Tuning a minibinder against a hydrogenase expression/formation protein

The target is a hydrogenase expression/formation protein from Gammaproteobacteria.

Target sequence: MSGLSEIGVKVESEGPSEPELRGNTLPLLHEIRHALGRLVESGEPTVIDVQSLPMGPGDMDRLMGALGDGEVRAELEALGTTVIRESRYSGVWIIEHMNGSGGVASRFIEISWVPDLLQAQAEDVQKGLTELVDALASAGN

Starting binder sequence: QSLLEFQFDTAEEAFEKAMKLADEALARDPDNENLKNYRNWAKWIYENQGGSPQGKRRLEYAPDYFAEQ

Computed backbone of the complex, before any changes:
Amino acid sequence: MSGLSEIGVKVESEGPSEPELRGNTLPLLHEIRHALGRLVESGEPTVIDVQSLPMGPGDMDRLMGALGDGEVRAELEALGTTVIRESRYSGVWIIEHMNGSGGVASRFIEISWVPDLLQAQAEDVQKGLTELVDALASAGN
Amino acid sequence: QSLLEFQFDTAEEAFEKAMKLADEALARDPDNENLKNYRNWAKWIYENQGGSPQGKRRLEYAPDYFAEQ
Repeated sequence: MSGLSEIGVKVESEGPSEPELRGNTLPLLHEIRHALGRLVESGEPTVIDVQSLPMGPGDMDRLMGALGDGEVRAELEALGTTVIRESRYSGVWIIEHMNGSGGVASRFIEISWVPDLLQAQAEDVQKGLTELVDALASAGN
Repeated sequence: QSLLEFQFDTAEEAFEKAMKLADEALARDPDNENLKNYRNWAKWIYENQGGSPQGKRRLEYAPDYFAEQ
């Protein structure tokens, strides 16, 4: 359903074109500002799938430049590389999943006290406990 | 305390208010590219994401921004 079709009285020929949406990251920075506010006031985290939003040429580089780099970086190595890094704004994290060709397959911005991916899962911690107990028993023999 | 000046029941109400405030802001500053681009962003979000809770939330940010201009 197009909301523009219901305006009705004096119709412009069409809605905004994709070229008209290029060259501006301001709405996303504004969304991040609101998300930081919610984090501070209620602890509510926010995850933004940047690929689901309209971006023109250079907008991604401009956004990443505006977010900058903070003090914390982490890498997760599994079937590929996931890079989690703090922006210059505490609580705003950039999460990049790399493809096999060295490019970025997906990118998220997480507004949170600590990124969810960095938290050990209860099941994995339980397995770790079992393994350590077993290792200590073997060493005592 | 709310960070938003406006509260809306629907994405359509948020969008309509955003367009009104954007037009008023552009009347005062017609060459402002940030205003033009945000207005276009709001139209895109409404048409493509207006039926989702996330899209409604994004639309609610737009009147907040335009009112400050």

Every structure and outcome here comes from computational prediction, and none has been measured in an assay.

1. What is the predicted binding outcome of Y46->R, which replaces a tyrosine in the binder's second helix that has no steady contact with the target? A large reduction. The variant cannot be placed on the target with confidence, so the starting design remains the parent sequence. Contacts don't explain the drop, though the tyrosine may support the binder's own fold.

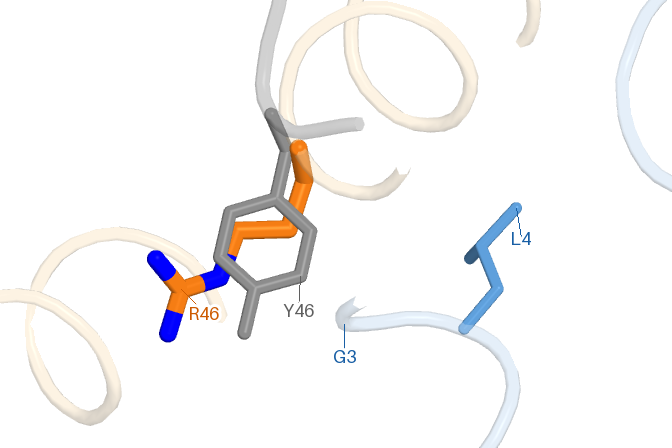
Y46->R overlaid on the parent's pose, with the old side chain in gray, the new one in orange and target residues G3 and L4 in blue. Only one of the repeated predictions is pictured each time, with dashes for its possible hydrogen bonds; the text goes by what most predictions agree on, which may be fewer bonds.

2. The binder's Y38, also in the second helix, rests against the target's P27 and H30. Does Y38->V tend to improve or spoil binding? It is predicted to spoil it badly, leaving no reliable bound arrangement. A short, branched valine probably cannot cover the proline and histidine rings as tyrosine does.

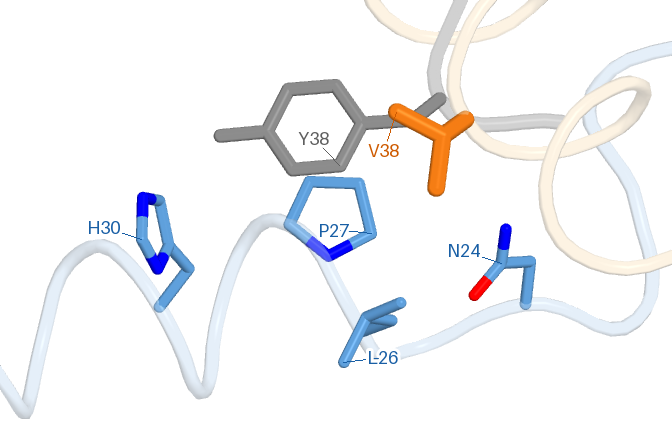
Y38->V overlaid on the parent's pose, with target residues N24, L26, P27 and H30.

3. The binder's terminal Q1 grazes target E41, while in its second helix K36 has no regular partner and N37 lies against target N24. Is Q1->M/K36->L/N37->I favorable or unfavorable for binding? Favorable, by prediction, and this becomes the parent sequence. M1 still only grazes the target and L36 stays free of it, but I37 now meets target R22, G23 and P27, and binder D64 gains a hydrogen bond to target H30. Isoleucine's nonpolar packing is a plausible cause, although the credit cannot be assigned to any one mutation.

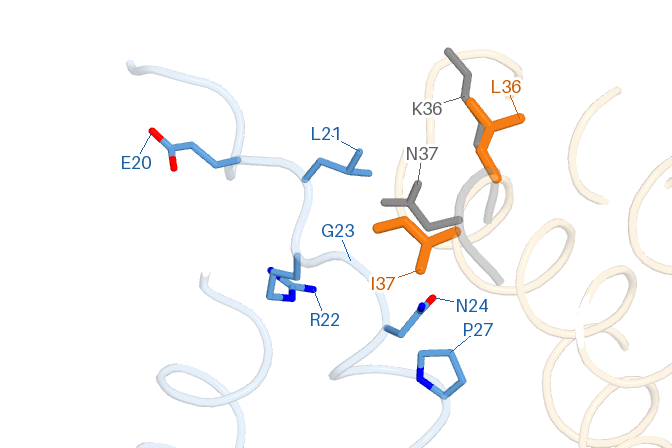
N37->I and K36->L, with target residues E20 through N24 and P27.

4. Binder Y38 now covers target L26, P27 and H30, and binder Q49 hydrogen-bonds to the backbone of target S52. In the binder's third helix, R57 forms a salt bridge with target E44 while lying against the like-charged target R38. Would Y38->R/Q49->L/R57->V hurt the binder's grip? Yes, predicted binding falls sharply, and no convincing complex emerges. Any relief from charge repulsion is probably outweighed by giving up the aromatic ring, the hydrogen bond and the salt bridge together.

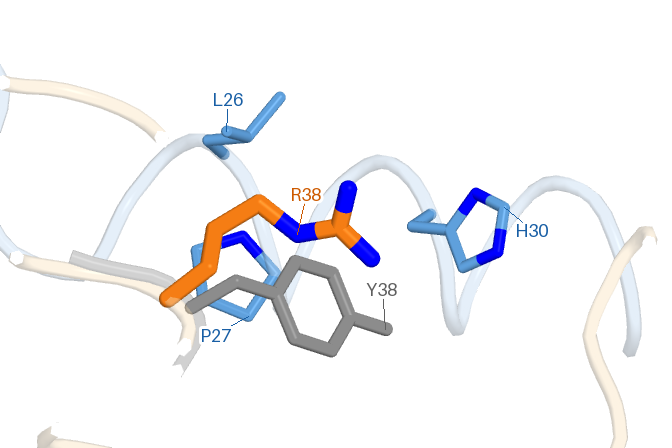
Y38->R overlaid on the parent's pose, with target residues L26, P27 and H30.

5. Binder I37 touches target R22, G23 and P27, and binder Y65 touches target L26 and H30. A turn before Y65 in the third helix, Y61 lies against target E31 and H34, hydrogen-bonding to target R38 and, through its backbone, to target H30. Does I37->L/Y61->L/Y65->D weaken or strengthen binding? It greatly weakens predicted binding, and the binder's position becomes uncertain. Losing both rings, with a charge introduced beside the target's leucine, is a likely reason.

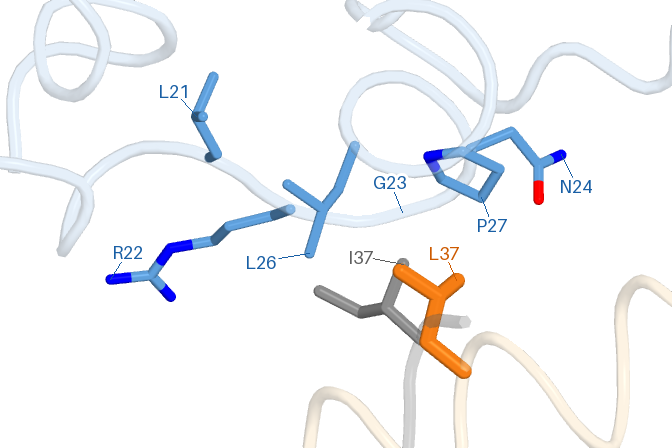
I37->L, with target residues L21 through N24, L26 and P27.

6. Binder M1 brushes target E41, while binder Y38 and Y65 share target L26 and H30, with Y38 also reaching target P27. What does M1->L/Y38->R/Y65->L do to predicted binding? It brings a large reduction, with no dependable placement. The mutations can't be separated, but arginine and leucine may be poor substitutes for broad rings on this patch.

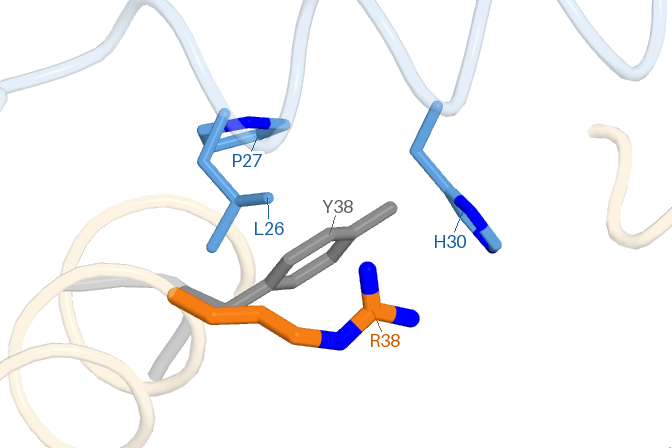
Y38->R superimposed on the parent's pose, beside target residues L26, P27 and H30.

7. E33, in the binder's second helix, makes no lasting target contact. Would you expect E33->F to improve or spoil binding? The prediction is that it spoils it severely, leaving the docking unresolved. No lost contact accounts for this. Perhaps a bulky hydrophobic group is unwelcome where a charged one can face water.

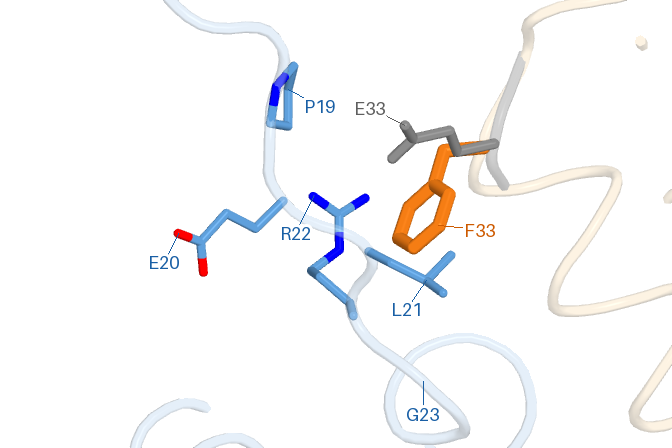
E33->F overlaid on the parent's pose, with target residues P19 through G23.

8. W41, in the binder's second helix, spans the target's N24, P27, L53 and P54. Is W41->Y favorable or unfavorable? Strongly unfavorable for modelled binding, and the variant finds no clear seat on the target. Tyrosine is still aromatic, but its smaller ring probably cannot bridge the target's helix and neighboring loop as tryptophan does.

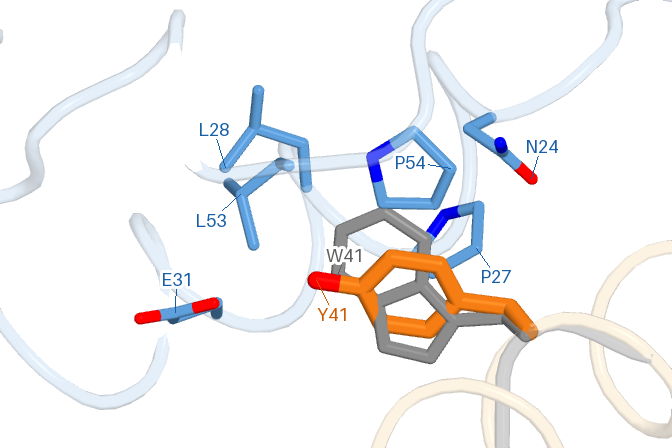
W41->Y overlaid on the parent's pose, with target residues N24, P27, L28, E31, L53 and P54.

9. The binder's P53 sits in its third helix without a steady target partner. Would P53->E hurt the binder's grip? No, it is predicted to improve it, and E53 joins the parent sequence. The glutamate has no steady partner either, so the benefit seems indirect, perhaps through a change in the helix's shape or surface charge.

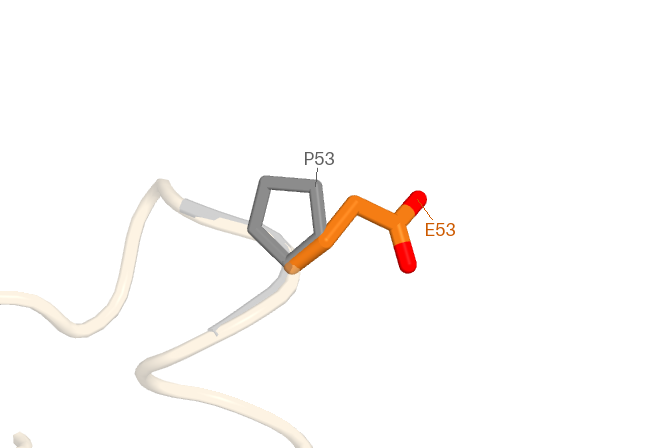
P53->E on the binder, with no target residue near enough to draw.

10. R58, in the binder's third helix, leans on target E31 and forms a salt bridge with it. Does R58->N weaken or strengthen binding? It weakens computed binding substantially, and the complex becomes uncertain. Asparagine is short and neutral, so it presumably lacks both the reach and the charge to pair with that glutamate.

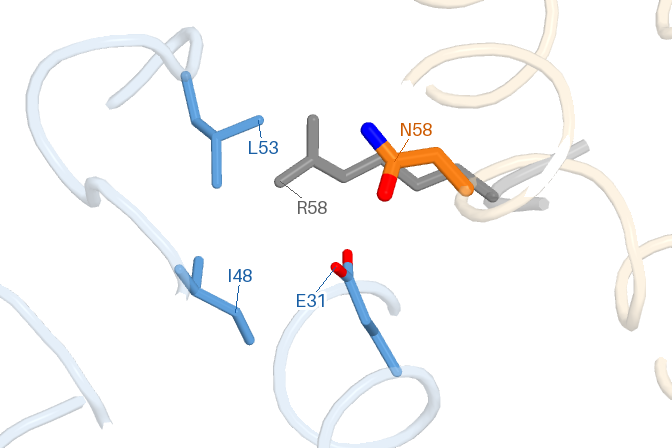
R58->N overlaid on the parent's pose, with target residues E31, I48 and L53.

11. Binder Y65 lies across target L26 and H30. What is the expected binding outcome of Y65->Q? A steep reduction, with no trustworthy bound structure. Glutamine suits a helix well, but its flexible, polar side chain probably offers the leucine and histidine too little flat surface.

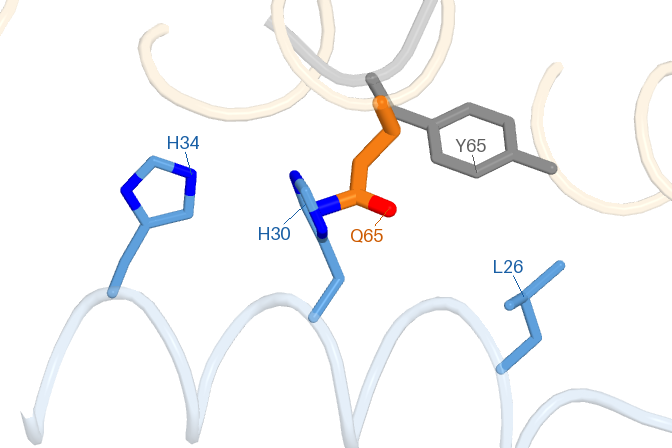
Y65->Q overlaid on the parent's pose, with target residues L26, H30 and H34.

12. Starting from the same binder tyrosine against target L26 and H30, does Y65->A tend to improve or spoil binding? It spoils predicted binding by a wide margin, and again the binder cannot be reliably positioned. Since alanine strongly favors helices, the missing ring is a likelier cause than a disrupted helix.

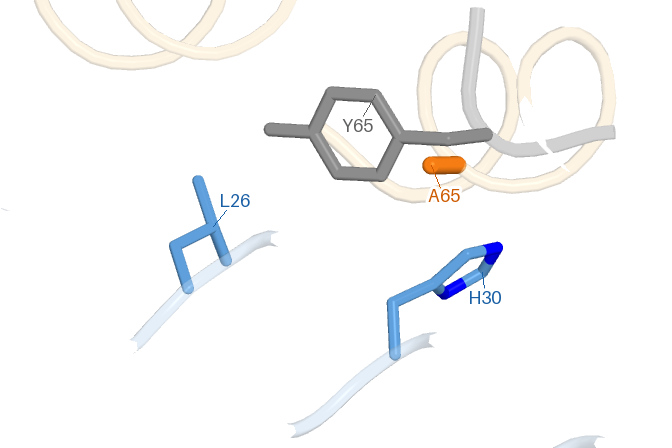
Y65->A overlaid on the parent's pose, with target residues L26 and H30.

13. Binder Y61 contacts target E31 and H34, with a hydrogen bond to target R38 and a backbone one to target H30. Is Y61->V favorable or unfavorable? Very unfavorable for predicted binding. V61 touches target H30 and H34, but the E31 contact and the position's hydrogen bonds disappear, as does binder D64's bond to target H30. Tyrosine's length and hydroxyl seem necessary to span this site.

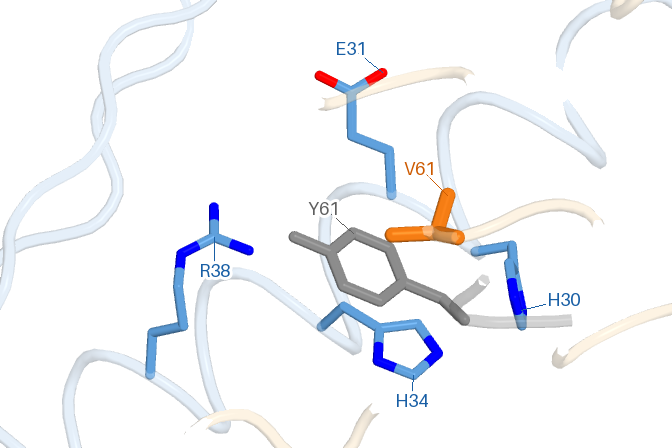
Y61->V, with target residues H30, E31, H34 and R38.

14. Binder Y38 covers target L26, P27 and H30. Would Y38->L hurt the binder's grip? Yes, the modelled grip is much weaker. Leucine keeps target L26 and P27 but misses H30. Elsewhere, binder Q49 loses its bond to target S52, and binder Y61 loses its target E31 contact and its backbone bond to H30. Hydrophobicity alone appears insufficient, and the ring may help seat the whole binder.

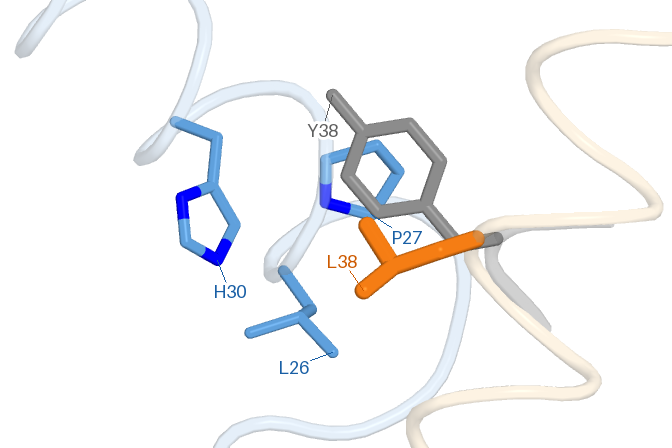
Y38->L, with target residues L26, P27 and H30.

15. D64, in the binder's third helix, forms a salt bridge with target R33, hydrogen-bonds to target H30 and H34, and rests against the latter. Does D64->G weaken or strengthen binding? It weakens predicted binding, plainly though less drastically than the earlier losses. Glycine holds no steady contact, binder Y38 slips off target L26, and binder Y61 loses its backbone bond to target H30. The acid probably complements this basic patch, and glycine may also loosen the helix.

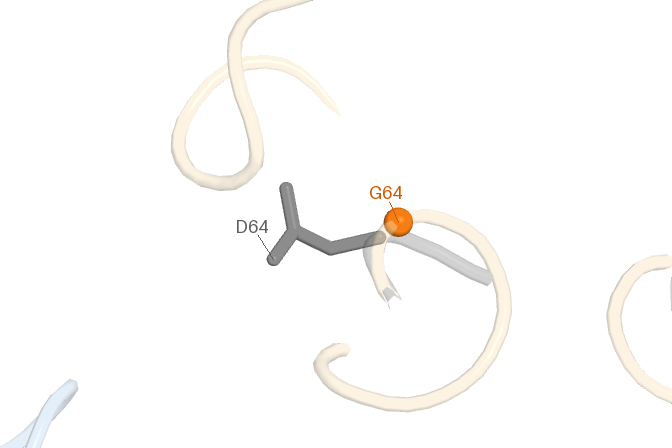
D64->G with the parent binder overlaid on the new pose, and no target residue near enough to draw.

16. N40, in the binder's second helix, only skims target E20. What is the computed binding outcome of N40->K? A large reduction. Despite its opposite charge, the lysine makes no steady contact with that glutamate or any other target residue. So small a change in contacts does not explain the size of the loss.

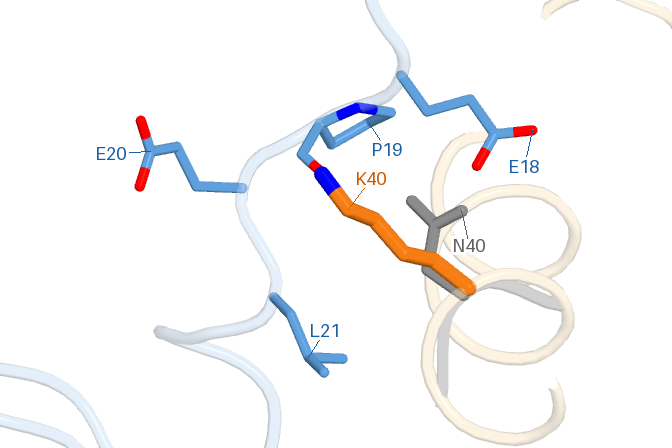
N40->K with the parent binder overlaid on the new pose, beside target residues E18 through L21.

17. Binder L3, in the opening loop, brushes target E41. Binder R57 pairs with target E44 beside target R38, and binder Y61 engages target H30, E31, H34 and R38. Is L3->R/R57->N/Y61->W likely to improve or spoil binding? It is predicted to spoil it heavily, with no well-defined complex. Asparagine cannot keep the salt bridge, and tryptophan is bulkier than tyrosine and lacks its hydroxyl, but any of the mutations could contribute.

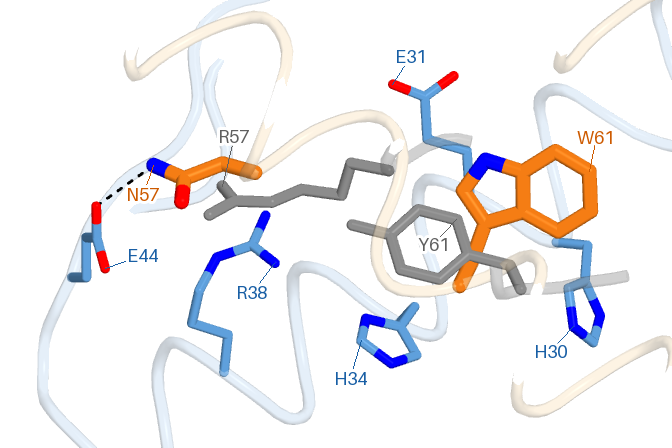
Y61->W and R57->N, with target residues H30, E31, H34, R38 and E44.

18. In the current parent, binder I37 sits against target G23, binder R58 pairs with target E31, and binder Y61 meets target H30, E31, H34 and R38. Is I37->F/R58->H/Y61->L favorable or unfavorable? Highly unfavorable for expected binding, and the placement is in doubt. This fits the losses when R58 and Y61 change alone, since histidine is mostly uncharged and leucine has no ring or hydroxyl. The phenylalanine's own effect is unknown.

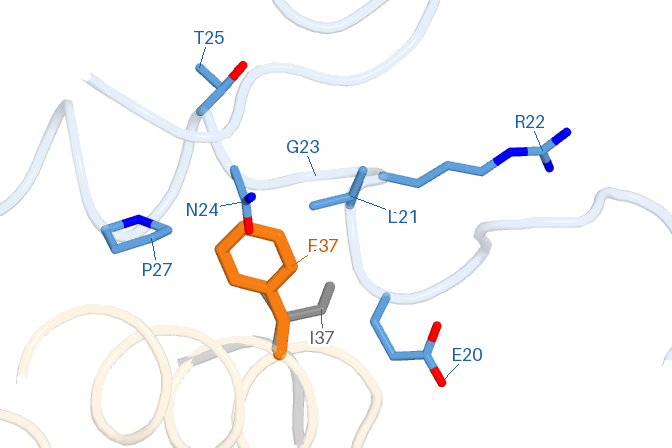
I37->F overlaid on the parent's pose, with target residues E20 through T25 and P27.

19. P63 lies within the binder's third helix and has no consistent target contact. Would P63->A hurt the binder's grip? No, predicted binding improves, and the mutation is kept. Alanine adds no steady contact, and binder Y61 and D64 actually lose their hydrogen bonds to target H30, so contacts don't explain the gain. Replacing proline restores a backbone amide hydrogen, which may steady the helix carrying Y61, D64 and Y65.

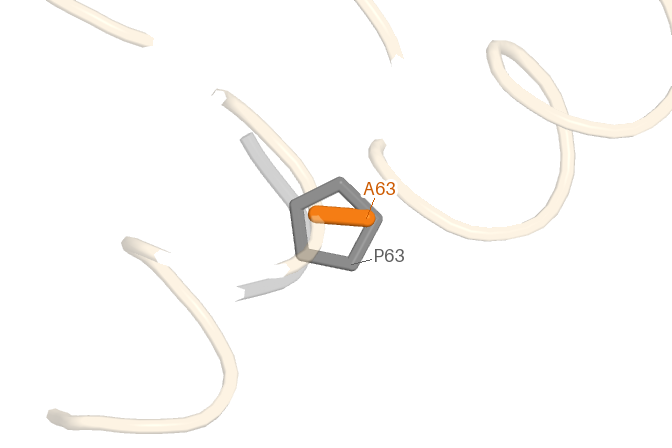
P63->A on the binder, with no target residue near enough to draw.

The best design overall carries Q1->M/K36->L/N37->I/P53->E/P63->A. Its predicted binding is far better than the starting design's, and its interface is modelled with confidence.

Final binder sequence: MSLLEFQFDTAEEAFEKAMKLADEALARDPDNENLLIYRNWAKWIYENQGGSEQGKRRLEYAADYFAEQ

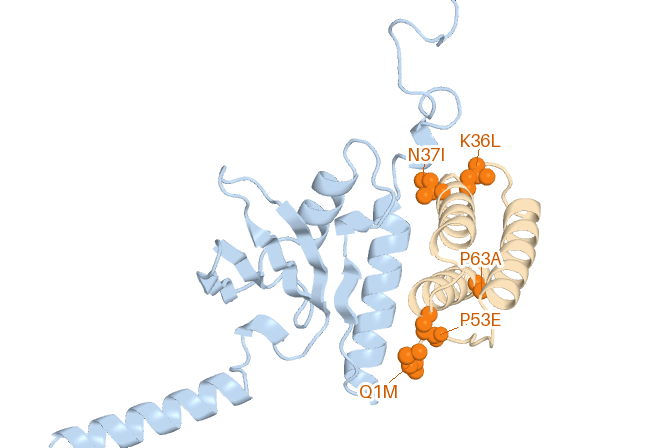
The whole final complex, with the target in pale blue, the binder in pale orange and side chains that differ from the start as orange spheres.

The predictions favor a binder that lays aromatic side chains along the target helix bearing L26, P27, H30 and H34. That means tyrosine at binder positions 38 and 65 around target H30, tyrosine at 61 reaching target R38, and tryptophan at 41 bridging to target L53 and P54. Smaller replacements tried alone at these positions all fare much worse.

Around this core, the predictions favor complementary charges: binder R58 against target E31, and binder D64 against target R33. The final model also pairs binder R57 with target E44 and binder E68 with target R33, while binder Q49 and Q54 bond to the target backbone at S52 and V47. None of these last contacts is tested in isolation, nor is the nonpolar fit of binder I37 against target G23.

The gains traceable to single mutations come from replacing the binder's third-helix prolines with E53 and A63, neither of which steadily touches the target. Positions with little contact are not automatically safe, however, as Y46->R, E33->F and N40->K show. The predictions favor freeing that helix of these prolines, and they weigh against shrinking the aromatic core or removing the charges at binder positions 58 and 64.